Side-chain choices for a minibinder against a Synechococcus DUF1311 protein

A tyrosine stood at one end of the binding site, offering its aromatic ring beside a helical strip of hydrophobic and small polar residues flanked by charges. It belonged to the target, a DUF1311 domain-containing protein from an unclassified Synechococcus.

The target sequence, possibly a single domain of that protein, was: MISGIVLLLTSGFWIGTASAASLQSVNPVAMECFRLDRIASCQSALIRAEELQRRAASMDRYPCQTMLLGLQSDLVMVQLSAGRGKKAVDFLTDVNRQCRGF

The 70-residue starting minibinder was: MDEIDEIVEEIVSKFDDENFKKGIREAAEEIKEKAKGYDIEEIKKFFESFPKDDPQKQVRALFMILHYLD

All structures and effects on binding here are a model's presumably sensible guesses, and none was measured.

At the start, binder D17 and F20 lay against that tyrosine, target Y62. The binder's fourth helix ran along the strip using V59, R60, F63, M64 and H67, and its terminal D70 paired with target R84. Each trial was compared with the parent sequence, meaning the best design so far, and mutations were carried forward only when they improved on it.

Trial 1 made F20→I in the binder's second helix, where the phenylalanine had touched target Y62, Q65 and L69. The mutation was predicted to diminish binding. The variant could not be placed reliably on the target, so any reason is a guess, but a shorter, branched side chain may cover this patch less well than a flat ring.

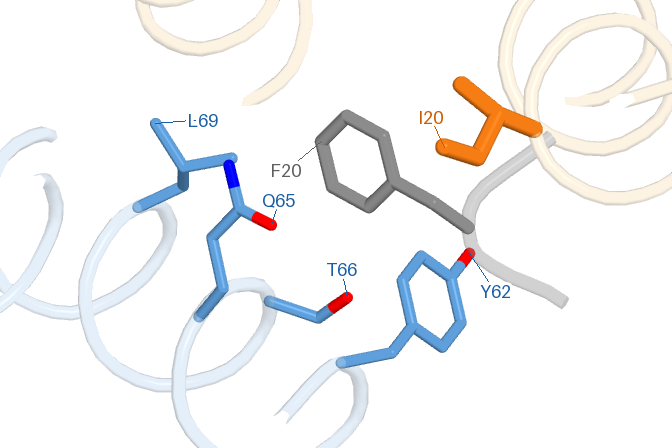
Binder F20→I beside target Y62, Q65, T66 and L69, with the old side chain gray, the new one orange and target residues blue. Here and below, any dashes link polar atoms that lie close in one sampled model; only those that persist from model to model count as bonds in the text.

Trial 2, F20→G, removed the side chain that rested on target Y62, Q65 and L69. This was predicted to be damaging. No dependable binding geometry emerged; glycine probably left a hole and may also have loosened the helix.

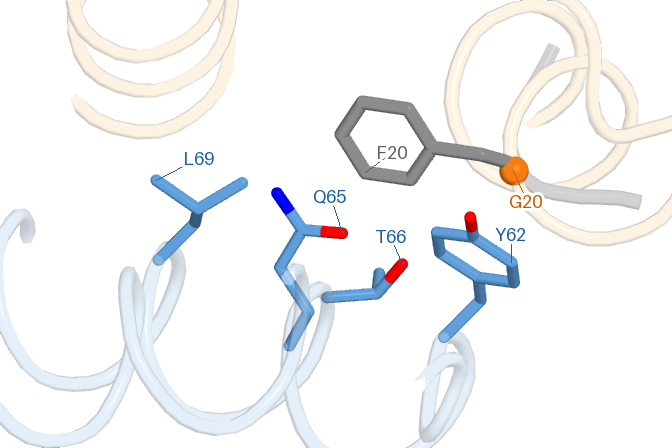
Binder F20→G with target Y62, Q65, T66 and L69.

Trial 3, F20→Y, added a hydroxyl to the ring facing those same three target residues. Binding was predicted to diminish. The binder's placement was again uncertain. Perhaps the patch had neither room nor a hydrogen-bond partner for a polar tip.

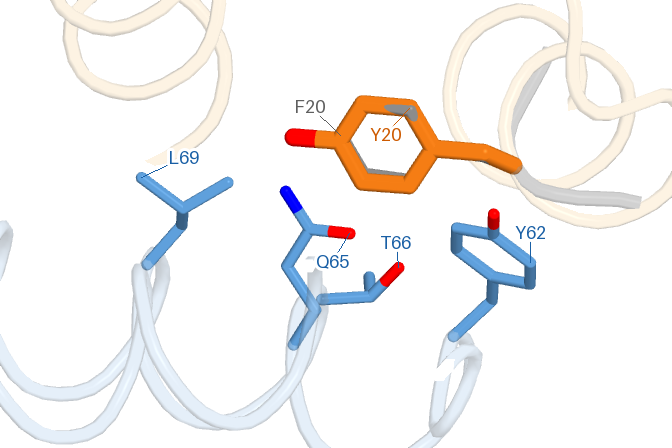
Binder F20→Y, overlaid on the earlier design's pose, near target Y62, Q65, T66 and L69.

Trial 4 combined N19→E + G23→F at two second-helix positions that had made no consistent contact with the target. The pair was predicted to boost binding greatly and entered the parent sequence. Binder E19 now leaned on target Y62, while binder F23 covered target Y62, P63 and T66. The ring plausibly buried more surface, and both new residues favor helices more than the old ones, but their contributions could not be separated here.

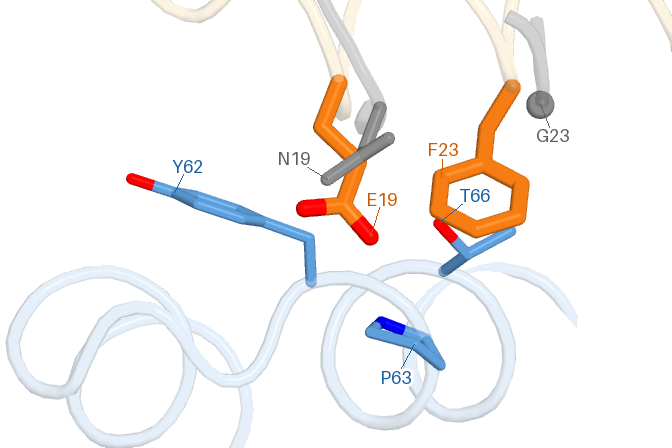
Binder N19→E + G23→F with target Y62, P63 and T66.

Trial 5 made Q56→R in the fourth helix, replacing a glutamine that hydrogen-bonded to target Q53. It was predicted to be severely damaging. No trustworthy complex was obtained, although a long, positive side chain might have sat poorly near target R54.

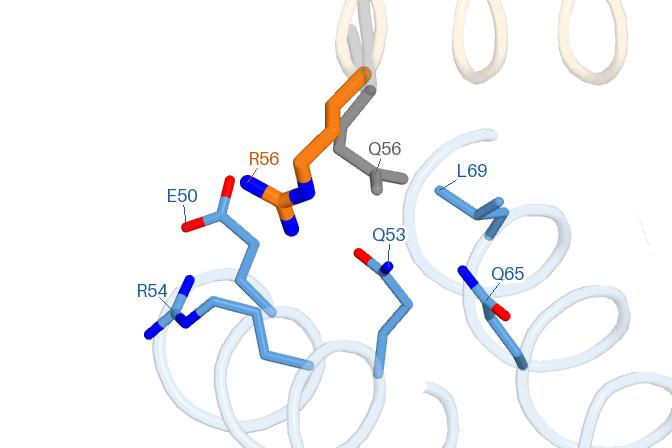
Binder Q56→R, overlaid on the earlier design's pose, near target E50, Q53, R54, Q65 and L69.

Trial 6 introduced F20→I + R60→I. Binder F20 had touched target Y62, Q65 and L69, while binder R60 had formed a salt bridge to target E50, hydrogen bonds to Q72 and S73, and packing contacts with Q72, S73 and V76. Together the mutations were predicted to diminish binding sharply. The binder found no clear placement, and since F20→I had already been unfavorable alone, the effect of isoleucine at position 60 remained unknown.

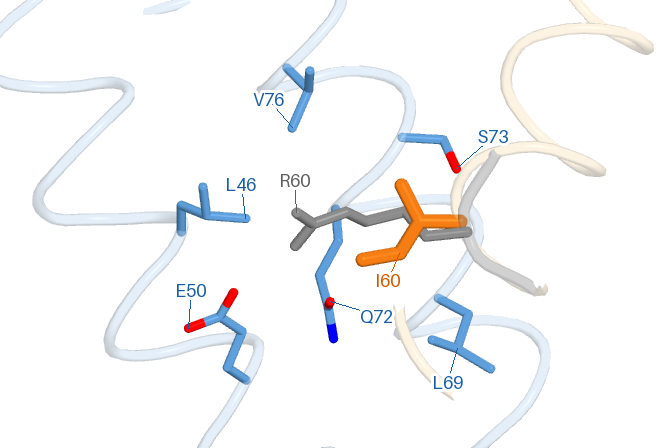
Binder R60→I among target L46, E50, L69, Q72, S73 and V76.

Trial 7, F20→Y + D70→Q, altered both the ring beside target Y62 and the terminal aspartate, which had a salt bridge to target R84 and a backbone hydrogen bond to target K87. The combination was predicted to be highly damaging. Its contacts could not be established with confidence. Losing the charge pair may have added to the cost of the tyrosine, but D70→Q was not tested alone.

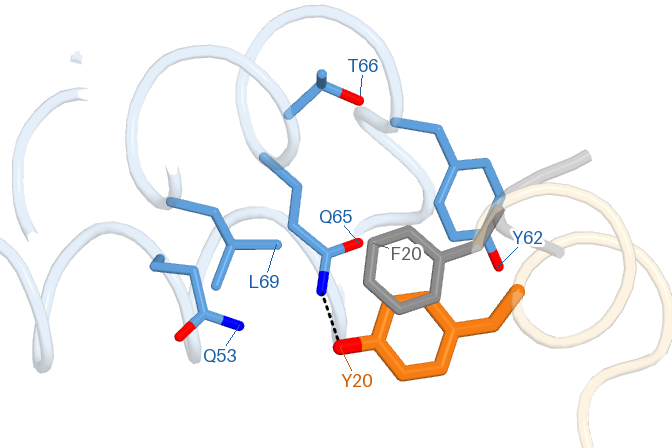
Binder F20→Y with target Q53, Y62, Q65, T66 and L69.

Trial 8 made R60→M, exchanging the arginine that paired with target E50 and lay across target Q72, S73 and V76. This was predicted to be advantageous, and it was kept. Methionine gave up the salt bridge and the hydrogen bond to Q72 but retained the packing and the backbone hydrogen bond to S73. Binder M64 also gained a backbone hydrogen bond to target S73. A flexible, nonpolar chain apparently suited this spot, perhaps because it avoided the cost of partly burying a charge.

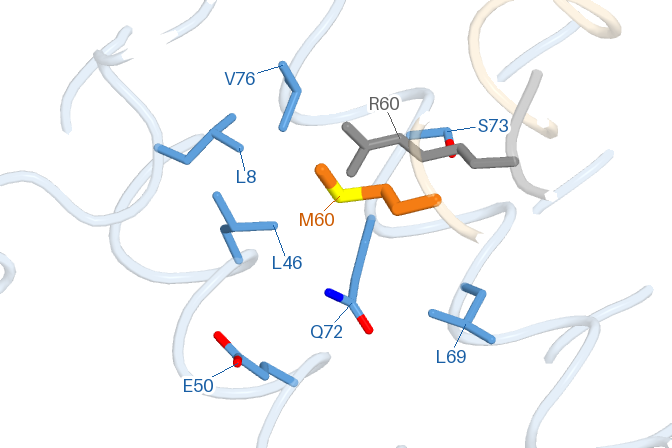
Binder R60→M among target residues including E50, L69, Q72, S73 and V76.

Trial 9, F20→M, put a flexible chain in place of the ring spanning target Y62, Q65 and L69. The change was predicted to diminish binding. Methionine reached only Y62, binder F23 lost its own contact with that tyrosine, and binder M60 lost its backbone hydrogen bond to target S73. This suggested that F20 helped seat other parts of the interface too.

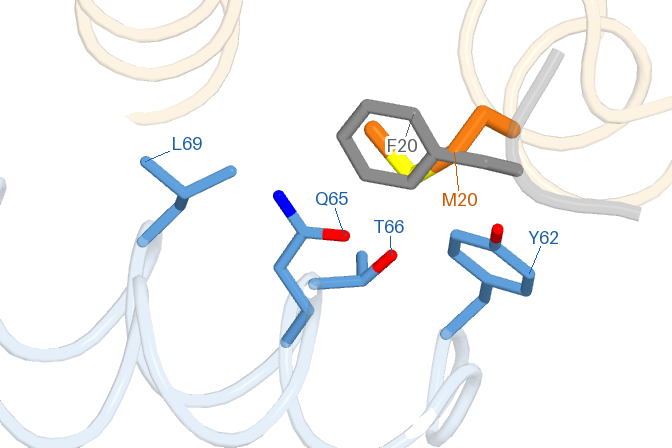
Binder F20→M with target Y62, Q65, T66 and L69.

Trial 10 made Q56→D, where the glutamine in this parent sequence only grazed target Q53, R54, Q65 and L69. It was predicted to be very damaging. Aspartate still brushed Q53, R54 and L69, so the contacts did not explain so large an effect.

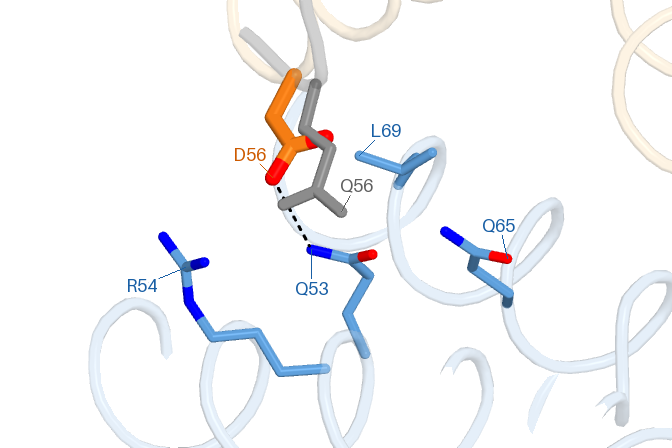
Binder Q56→D with target Q53, R54, Q65 and L69.

Trial 11, D17→S, changed a binder loop residue resting against target Y62. It was predicted to boost binding and joined the parent sequence. Serine kept that contact, and the only other difference was lost packing between binder H67 and target D74, neither of which accounted for the gain. A small, neutral residue may simply have been more comfortable near the target's ring and the binder's acidic E19.

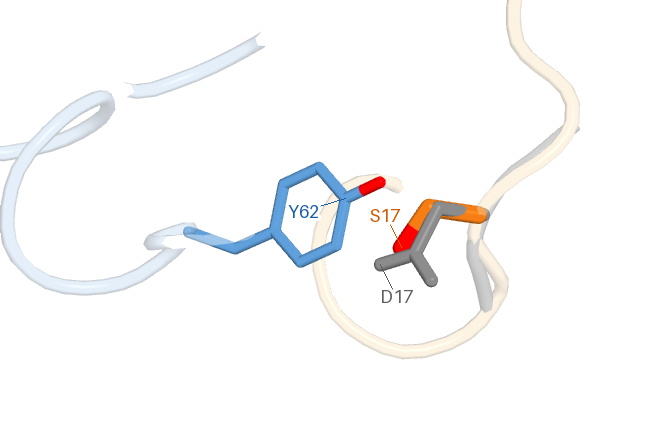
Binder D17→S beside target Y62.

Trial 12, E6→K, reversed a charge in the binder's first helix, at a position with no lasting target contact. The mutation was predicted to be tolerated, with binding essentially unchanged, and was not retained. Lysine also made no lasting contact, which probably explained the indifference.

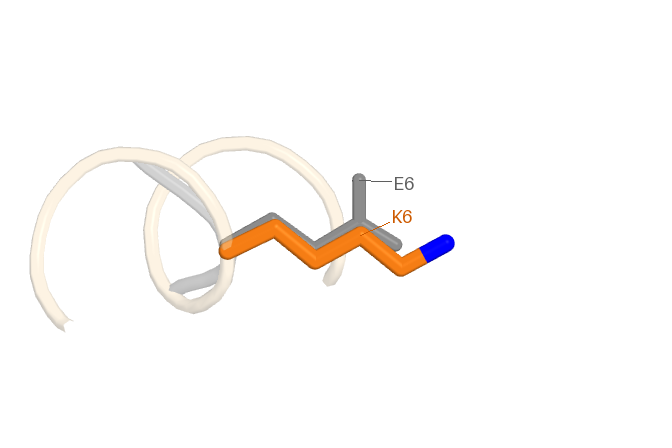
Binder E6→K, with no target residue close enough to draw.

Trial 13 paired F20→M + I24→V. Binder F20 had contacted target Y62, Q65 and L69, whereas binder I24 had no regular partner on the target. The pair was predicted to be damaging. Methionine touched Y62 and Q65 but missed L69. Binder H67 regained its packing with target D74, yet binder F23 again lost target Y62 and binder M60 its backbone bond to target S73. The resemblance to trial 9 pointed toward position 20, although the valine could have contributed.

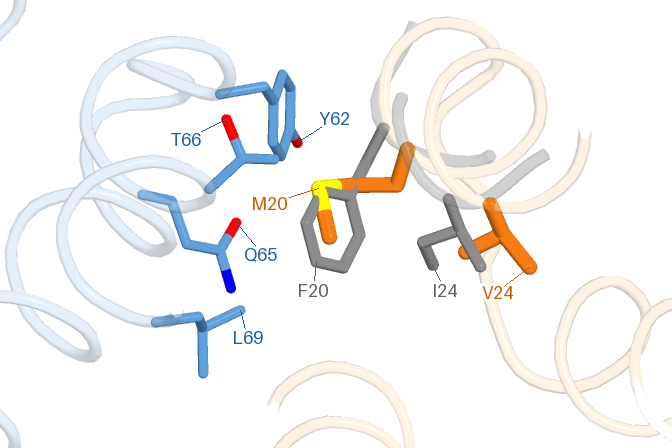
Binder F20→M + I24→V with target Y62, Q65, T66 and L69.

Trial 14 made F23→G + Q56→R. The phenylalanine had covered target Y62, P63 and T66, and the glutamine now lay against target Q53 and R54, hydrogen-bonding to the latter. Binding was predicted to diminish greatly. Glycine held no stable contact, and the new arginine sat close to the like charge of target R54. Binder E19 and F20 picked up target P63 and T66, respectively, while binder M60 lost its packing with target S73 and V76. Lost surface and repulsion could both have mattered.

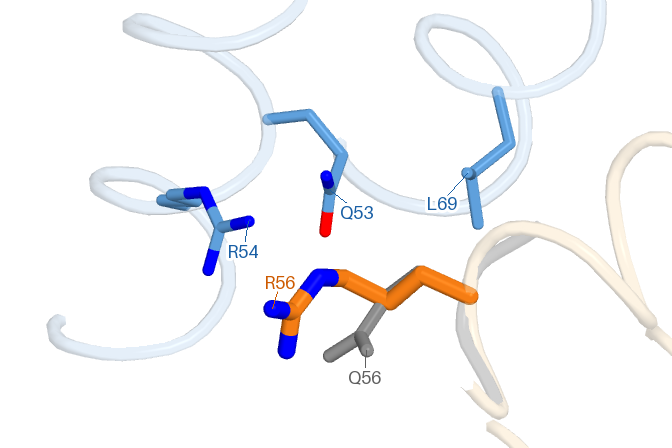
Binder Q56→R near target Q53, R54 and L69, with the old binder overlaid on the new pose.

Trial 15, F23→W, enlarged the ring lying over target Y62, P63 and T66. This was predicted to be damaging. Tryptophan kept P63 and T66 but lost Y62, possibly because the larger ring could not meet all three at once.

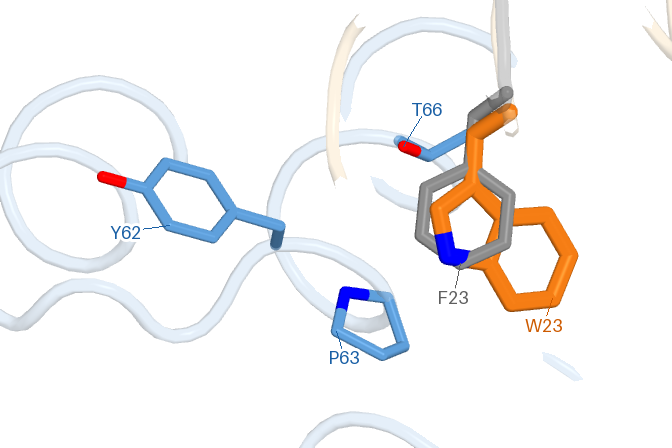
Binder F23→W with target Y62, P63 and T66.

Trial 16 revisited Q56→D, this time with the glutamine packed against target Q53 and R54 and hydrogen-bonded to R54. It was predicted to be tolerated, making little difference, and the parent sequence stood. Aspartate only skimmed target Q53 and L69, and binder M64 lost its backbone bond to target S73. The contacts did not explain the contrast with trial 10, whose parent sequence differed only at position 17.

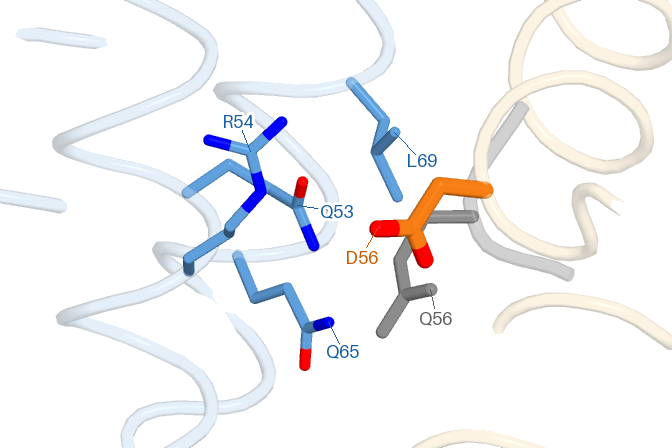
Binder Q56→D beside target Q53, R54, Q65 and L69.

The best design overall came from trial 11 and carried D17→S + N19→E + G23→F + R60→M. It was predicted to bind far better than the starting design, with a confidently modelled interface.

Its sequence was: MDEIDEIVEEIVSKFDSEEFKKFIREAAEEIKEKAKGYDIEEIKKFFESFPKDDPQKQVMALFMILHYLD

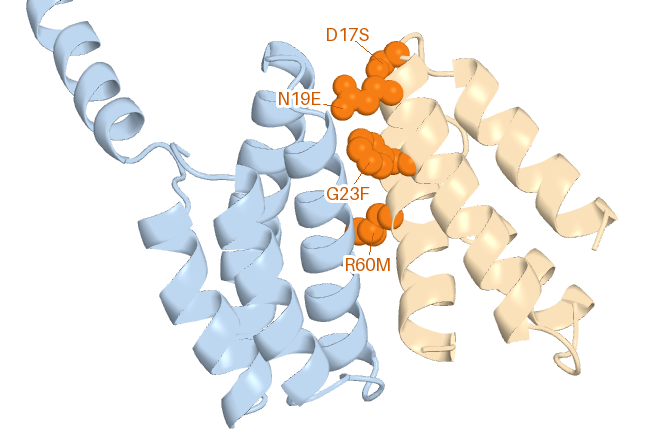
The final complex, with the target pale blue, the binder pale orange and side chains that differ from the start as orange spheres.

Around target Y62, the predictions favored two binder phenylalanines, with F20 reaching target Q65 and L69 and F23 covering target P63 and T66. Serine at binder position 17 and glutamate at 19 completed that cluster, although E19 was never tested alone. Along the target strip from T66 to M77, the favored design presented nonpolar V59, M60, F63 and M64, and methionine was preferred to arginine at 60 despite the lost salt bridge.

Polar residues held the edges. Binder Q56 met target Q53 and R54, binder D54 and K57 paired with target R54 and E50, binder H67 hydrogen-bonded to target D74 and R84, and binder D70 paired with target R84. Of these, only position 56 was varied alone, and glutamine was the safest choice there. The predictions argued against arginine at 56, treated aspartate there as a risk that depended on the parent sequence, and disfavored tryptophan at 23 and every replacement tried for F20.